Interviewer: A phenylalanine stands on one loop of our target, an IPT/TIG domain-containing protein from Gloeobacter kilaueensis, and a helical minibinder of 69 residues sits against it.

Target: MTMAVTGVAAIITSGNAFAYSVTSCTPPPPEIPLNPGATITVAGSGLSQTAQVVFNAPFPVGGGLAPFQIVNDSKLIITVPQLSGGAYRIFLSNNKPFGQGYATAQCEGYYQVASPPPGP

Starting binder: MTIDELKQMLLRLMRKGRRASRRDRREFERAFRELGEELERSGRLSRRDRFELVSIAGEYRAFVEEMAA

Predicted starting complex, target first:
Amino acid sequence: MTMAVTGVAAIITSGNAFAYSVTSCTPPPPEIPLNPGATITVAGSGLSQTAQVVFNAPFPVGGGLAPFQIVNDSKLIITVPQLSGGAYRIFLSNNKPFGQGYATAQCEGYYQVASPPPGP
Amino acid sequence: MTIDELKQMLLRLMRKGRRASRRDRREFERAFRELGEELERSGRLSRRDRFELVSIAGEYRAFVEEMAA
């Protein structure tokens, strides 16, 4: 039996959370850290609603917003932002109000991001 | 309520783990929604605040999924 991934937390929907989801992220987390500027392709549903993509390291480490390009409702391209080197989760959120239809989705696993090179 | 207070609420919930009740989770969800709505309505939802709220929501969802496994 194939388990359906219900990737949306119940905390933020008044009704229809399954409309916003991620099915896969390509590449999956590689063993070699990604450099800033690398891309990750997201497949899913409802992705035309995407308003934010974040790279998040657990407390107290930070992270940041990532640039992204919506290709269509099932495909989105993330650009890895310049961050402190480390392991990050990738969360996406839609553009709905926090009280009405707000939803999140995620890429599976932790993505290693390379430290930026030393400055000039 | 501040975003830092919401983070602390999430941390307390996560420390309970499987002992967190449905009431505990509903209280967190309500706090998240109310803070997010207030920041949106007041125009005080900065870029930093958006990052923080998305991160909090994502971590909460991951916690709930882990507990359901």

How do they meet?

Designer: That residue is the target's Phe98. Binder helix 2 lies along its loop, and helix 3 crosses the neighboring strands. Every structure and outcome here comes from prediction, with no experiment to confirm it. Swapped residues are always the binder's, and the residues they touch are the target's.

Interviewer: The first round takes Arg33 to Tyr, Phe51 to Ala and Arg61 to Ala. Arg33 touches Gly99, Phe51 covers the target's Val54, Gly63, Gly64 and Leu65, and Arg61 meets Val8. What happens?

Designer: The calculation favors the set, which becomes the best design so far. Tyr33 rests against Phe98 and Ala61 leaves the interface. Ala51 keeps Leu65, and its backbone hydrogen bonds to Gln52, as does that of binder Arg47. Losing a bulky ring may let helix 3 settle closer, though no swap can be credited alone.

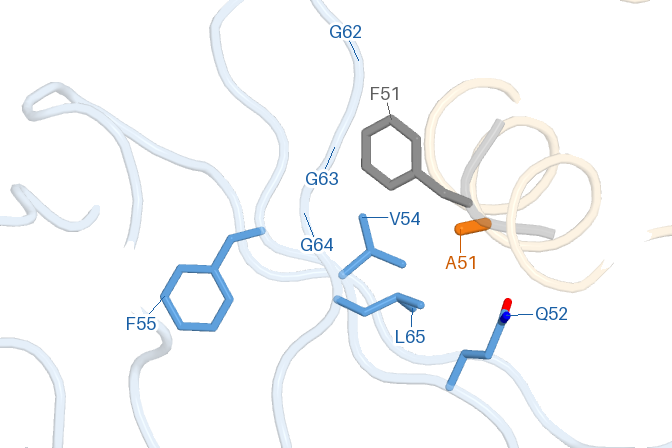
Phe51 to Ala near the target's Gln52, Val54 and Leu65, with the old side chain gray, the new one orange and target residues blue. Only one of the repeated predictions is pictured each time, with dashes for its possible hydrogen bonds; a bond that most other predictions lack is treated as absent in the text.

Interviewer: Next come Leu45 to Phe and Leu53 to Ile, both at Phe98, with Arg50 to Lys at Gln52.

Designer: These are predicted to weaken binding sharply. Phe45 and Ile53 still reach Phe98, but Lys50 only grazes Gln52, and Ala51 loses its backbone bond there. Even conservative changes of shape may shift the helix.

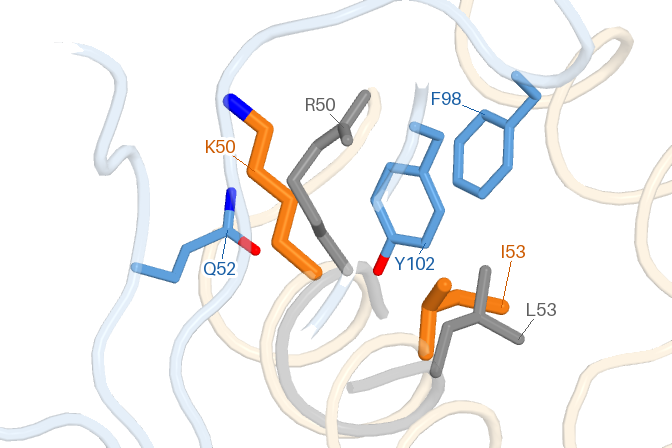
Leu53 to Ile and Arg50 to Lys, with the target's Gln52, Phe98 and Tyr102.

Interviewer: What about Glu40 to Asp, Leu53 to Glu, Glu59 to Ile and Glu65 to Asp? Glu40 touches Pro97 and bonds to the Phe98 backbone, Leu53 meets Phe98, Glu59 bonds to Asn56 beside Phe59 and Phe91, and Glu65 is free.

Designer: The calculation strongly disfavors them and finds no reliable placement for the binder. Plausibly, Asp is too short for its bond, Ile cannot make one, and Glu53 puts charge against an aromatic ring.

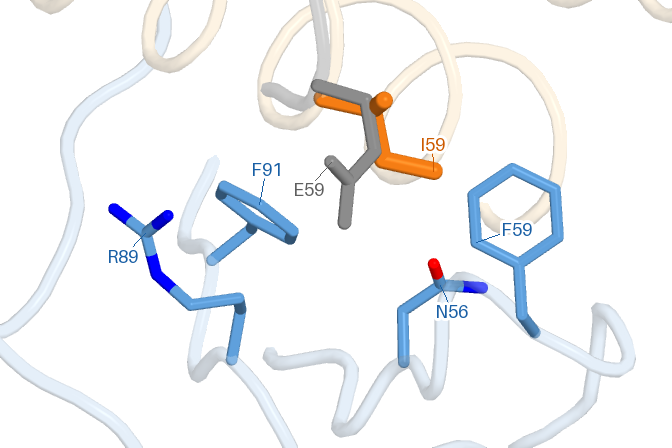
Glu59 to Ile among the target's Asn56, Phe59, Arg89 and Phe91.

Interviewer: Suppose we take Arg50 to Tyr, Ala61 to Thr and Glu65 to Ala. Only Arg50 has a lasting contact, with Gln52.

Designer: Predicted binding is much weaker. Tyr50 reaches Gln52, Phe98, Tyr102 and the Asn94 backbone, Thr61 brushes Ile11 and Thr104, and Ala65 stays clear. Yet binder Leu45 loses Phe98 and binder Val54 loses Phe91, so the new ring may gain its contacts at their expense.

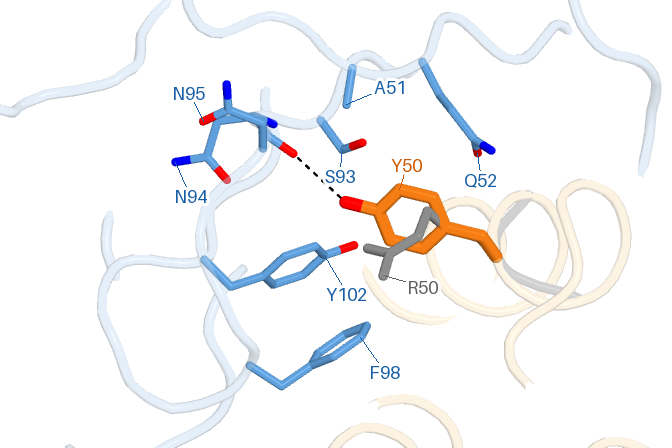
Arg50 to Tyr near the target's Gln52, Asn94, Phe98 and Tyr102.

Interviewer: Now Leu11 to Asn, Tyr33 to Leu and Glu59 to Ser. Leu11 lies against Phe59, Tyr33 against Phe98, and Glu59 spans Asn56, Phe59 and Phe91.

Designer: This round is heavily disfavored. Asn11 hardly reaches Phe59, and Leu33 moves to Ile12, Ser14 and Tyr102. Ser59 keeps the Asn56 bond without the ring contacts, while binder Ser55 loses its own bond to Asn56. Reduced cover over the target's phenylalanines is a likely cost.

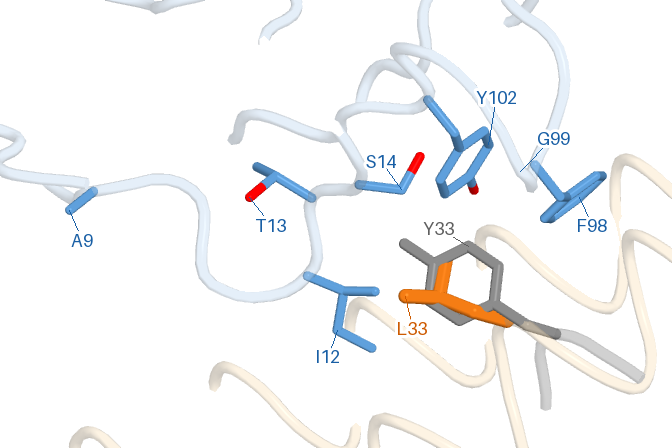
Tyr33 to Leu, with the target's Ile12, Ser14, Phe98 and Tyr102.

Interviewer: How about Glu40 to His, Leu53 to Val and Ile56 to Val? The first two hold the Phe98 loop, and Ile56 skims Phe59.

Designer: They are expected to weaken binding greatly. The valines keep the same partners, but His40 lets go, and binder Glu37 and Leu45 lose Phe98. Helix 1 gains contacts around Phe59 and Pro60, apparently too little to repay the loosened loop.

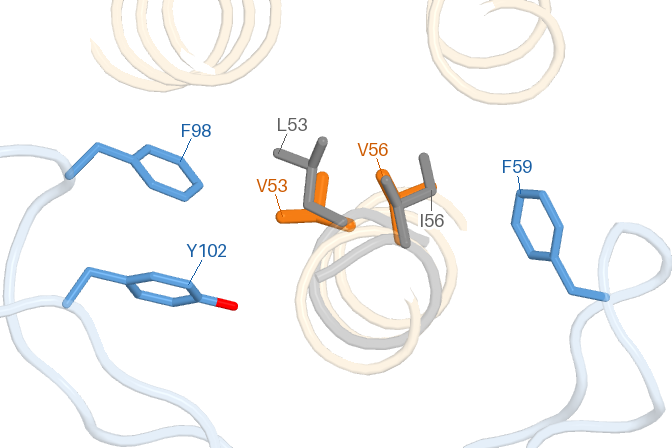
Leu53 to Val and Ile56 to Val, with the target's Phe59, Phe98 and Tyr102.

Interviewer: Then three aromatics: Lys7 to Tyr, Arg50 to Phe and Glu59 to Phe. Lys7 has no settled partner, Arg50 touches Gln52, and Glu59 bonds to Asn56.

Designer: The calculation disfavors this by a wide margin, leaving the complex uncertain. A phenylalanine at binder position 59 cannot supply the Asn56 bond, and a ring at 50 may again crowd its neighbors.

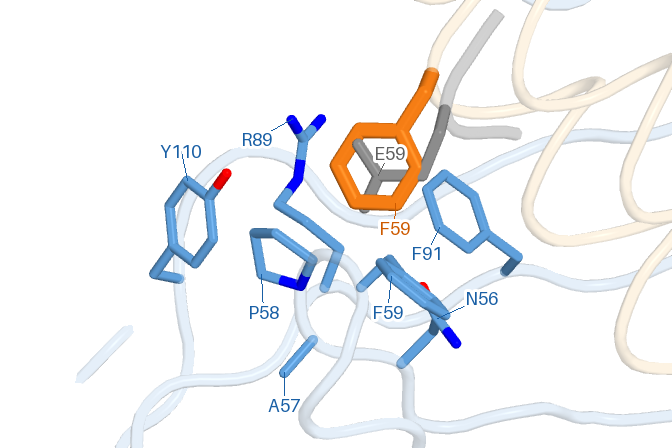
Glu59 to Phe beside the target's Asn56, Phe59, Arg89 and Phe91.

Interviewer: Consider Glu37 to Gln, Arg47 to Gln, Arg50 to Ser and Ala57 to Lys. Glu37 touches Phe98, both arginines meet Gln52, Arg47 also reaches Leu65, and Ala57 is just within reach of Tyr102 and Thr104.

Designer: Together they are predicted to strengthen binding, giving a new best design so far. Gln37 adds a hydrogen bond to the Phe98 backbone, Ser50 bonds to Gln52, and Gln47 keeps the old contacts. Lys57 lies along Tyr102 and Thr104, probably using its long hydrocarbon stem to cover what alanine could not. Any of these gains could contribute.

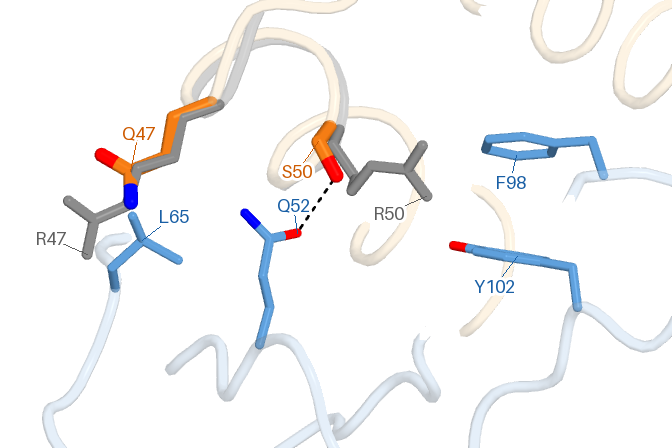
Arg47 to Gln and Arg50 to Ser, with the target's Gln52, Leu65, Phe98 and Tyr102.

Interviewer: From there, take Phe32 to Val, Leu45 to Lys and Lys57 to Leu. Phe32 contacts Phe98 and Tyr102, Leu45 now only grazes Phe98, and Lys57 covers Tyr102 and Thr104.

Designer: Predicted binding falls steeply, and no dependable pose emerges. Valine is probably too small to bridge the two target rings, although the other swaps may share the blame.

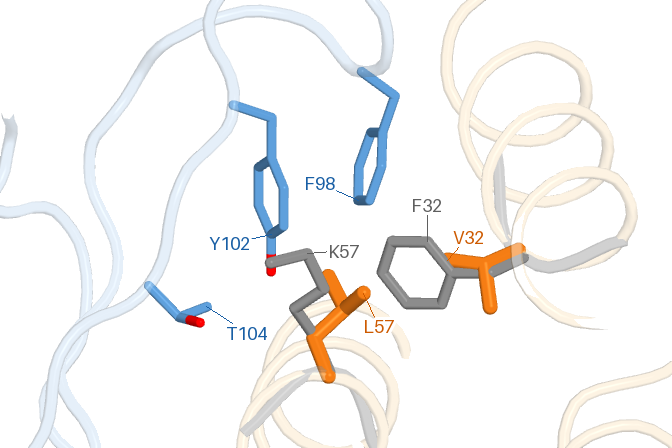
Lys57 to Leu and Phe32 to Val, overlaid on the earlier pose near the target's Phe98, Tyr102 and Thr104.

Interviewer: What of Leu10 to Phe, Tyr33 to His, Glu40 to Gln and Lys57 to Glu? Leu10 touches Phe59, Tyr33 meets Phe98 and Gly99, Glu40 holds Pro97 and Phe98, and Lys57 lies on Tyr102 and Thr104.

Designer: The set is strongly disfavored. Phe10 keeps Phe59, but His33 disengages, and Gln40 retains Pro97 and the backbone bond while otherwise slipping off Phe98. Glu57 and binder Phe32 both lose Tyr102, and binder Gln47 loses its Gln52 bond. The aromatic patch seems less well enclosed.

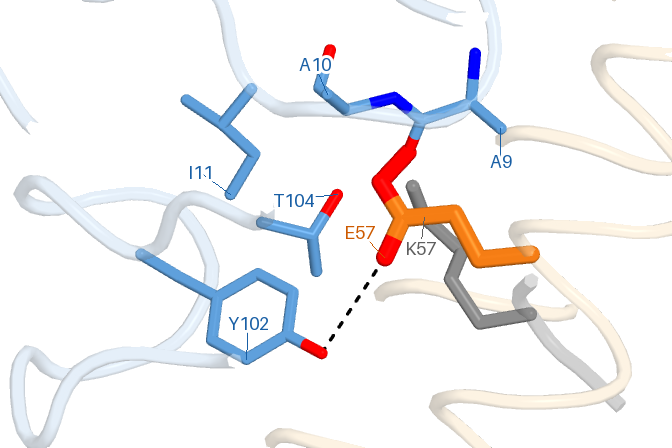
Lys57 to Glu near the target's Ile11, Tyr102 and Thr104.

Interviewer: Another round has Phe32 to Lys, Gly58 to Pro, Ala62 to Gln and Glu65 to Gln. Phe32 bridges Phe98 and Tyr102, Gly58 brushes Phe91 and Thr104, Ala62 brushes Arg89 and Gln106, and Glu65 is free.

Designer: The model predicts far weaker binding and cannot place the binder with confidence. Proline likely distorts helix 3, and lysine replaces a ring with charge in a nonpolar spot.

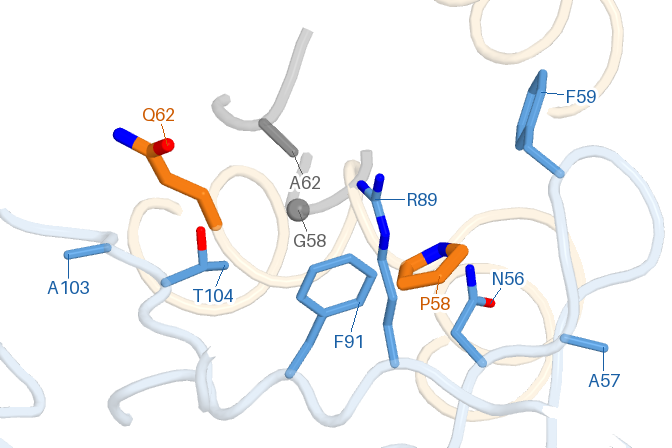
Gly58 to Pro and Ala62 to Gln, overlaid on the earlier pose near the target's Arg89, Phe91 and Thr104.

Interviewer: And Phe32 to Ala, Gln37 to Phe, Leu53 to Val and Ala62 to Val? The first three surround Phe98, while Ala62 sits lightly by Arg89 and Gln106.

Designer: That is severely disfavored, with no trustworthy arrangement. Shrinking positions 32 and 53 presumably hollows out the seat for Phe98, and Phe37 cannot replace glutamine's hydrogen bond.

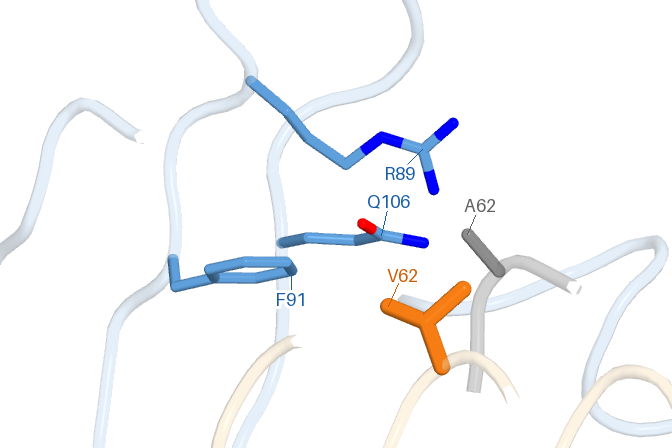
Ala62 to Val beside the target's Arg89, Phe91 and Gln106.

Interviewer: Now Glu40 to Arg, Gln47 to His, Ile56 to Phe and Glu59 to Lys. Glu40 bonds to the Phe98 backbone, Gln47 meets Gln52 and Leu65, and Ile56 skims Phe59. Glu59 contacts Asn56, Phe59 and Phe91, and by now forms a salt bridge with Arg89.

Designer: A large loss of binding is predicted, and the pose is unresolved. Lys59 would face Arg89 with a like charge, and Arg40 cannot accept a hydrogen bond through its side chain as glutamate can.

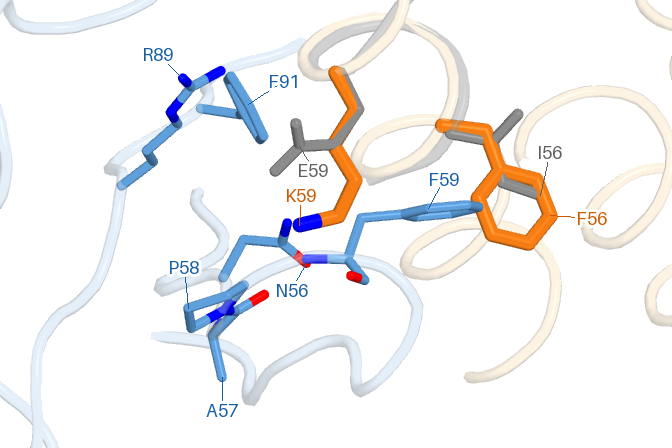
Glu59 to Lys and Ile56 to Phe, overlaid on the earlier pose near the target's Asn56, Phe59, Arg89 and Phe91.

Interviewer: Take Leu10 to Phe, Met14 to Glu, Tyr33 to Ala and Val54 to Asp. Leu10 and Met14 touch Phe59, Tyr33 meets Phe98 and Gly99, and binder Val54 faces the target's Val54 and Ser93.

Designer: The calculation weighs heavily against these and settles on no convincing complex. Asp54 would probably bury a charge against the strands, while Ala33 gives up cover over the loop.

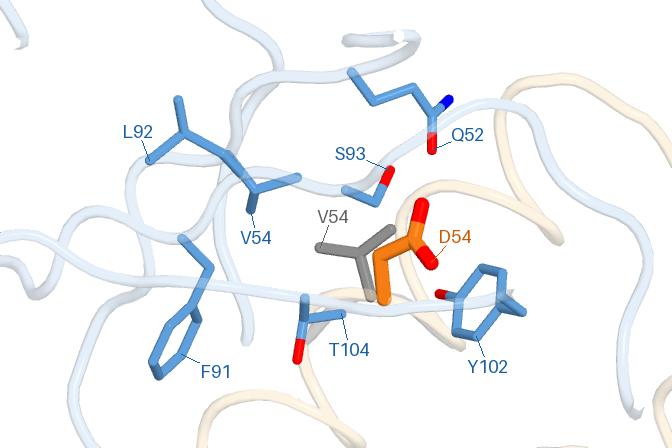
Binder Val54 to Asp, overlaid on the earlier pose near the target's Val54, Phe91 and Ser93.

Interviewer: What follows from Leu11 to Ile, Phe32 to Asn, Gly36 to Ser and Ser55 to Leu? Leu11 touches Phe59, Phe32 meets Phe98 and Tyr102, Gly36 grazes Phe98, and Ser55 bonds to Asn56.

Designer: Binding is predicted to weaken greatly, again without a clear pose. Leucine cannot make serine's bond, and position 32 loses its ring once more. Every replacement there has fared badly, though always in company.

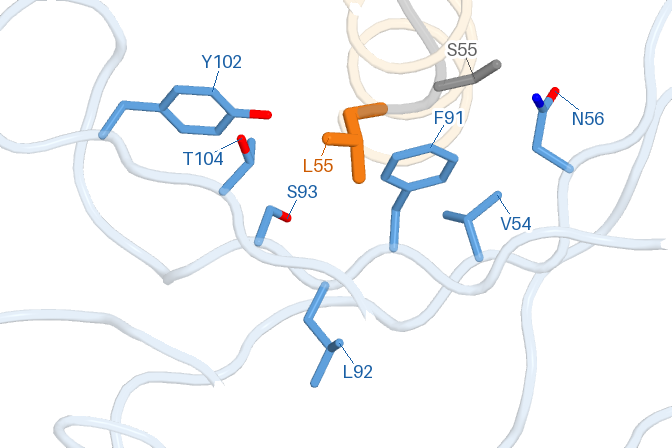
Ser55 to Leu near the target's Val54, Asn56 and Phe91.

Interviewer: Then Met14 to Ile, Glu34 to Arg, Leu39 to Lys and Gln47 to Ser. Met14 touches Phe59, Gln47 meets Gln52 and Leu65, and the other two have no regular partners.

Designer: This round is favored by the calculation and carried forward. Ile14, Arg34 and Lys39 stay off the target. Ser47 gives up Leu65 but keeps the Gln52 bond, which needs only its backbone. Binder Lys7 and Leu10 leave Phe59, and Lys7 now bonds to the Val61 backbone. That bond may help, but the contacts do not clearly explain the gain.

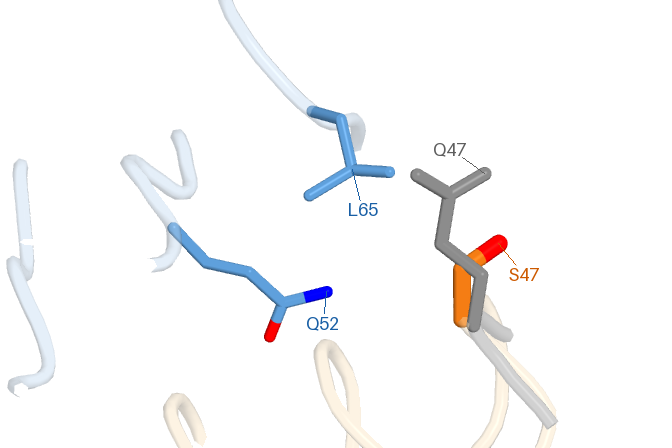
Gln47 to Ser, with the target's Gln52 and Leu65.

Interviewer: Which design is best overall?

Designer: That one, combining the swaps from rounds one, eight and sixteen. It is favored far above the start, with a confidently modelled interface.

Final binder: MTIDELKQMLLRLIRKGRRASRRDRREFERAFYRLGQEKERSGRLSSRDSAELVSIKGEYAAFVEEMAA

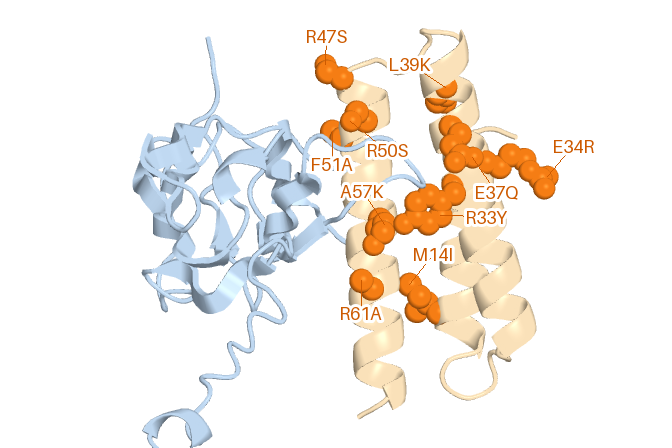
The whole final complex, with the target pale blue, the binder pale orange and side chains that differ from the start as orange spheres.

Interviewer: So what does this target want from a binder?

Designer: The predictions favor enclosing the target's Phe98 with aromatic Phe32 and Tyr33 and nonpolar Leu53, while Gln37 and Glu40 hydrogen bond to its backbone. Beside it, the long Lys57 covers the target's Tyr102 and Thr104.

Along the strands, they favor small residues at binder positions 47, 50 and 51, bonding to the target's Gln52, and a compact nonpolar Val54. Binder Ser55 and Glu59 bond to the target's Asn56, with that glutamate also pairing with Arg89. On helix 1, Leu11 covers the target's Phe59 and Lys7 reaches Val61.

The designs they disfavor shrink the side chains around the target's Phe98, or put rings at binder position 50, acids at 53 or 54, proline in helix 3, or positive charge at 40 or 59. Because the swaps came in groups, each of these preferences remains an inference.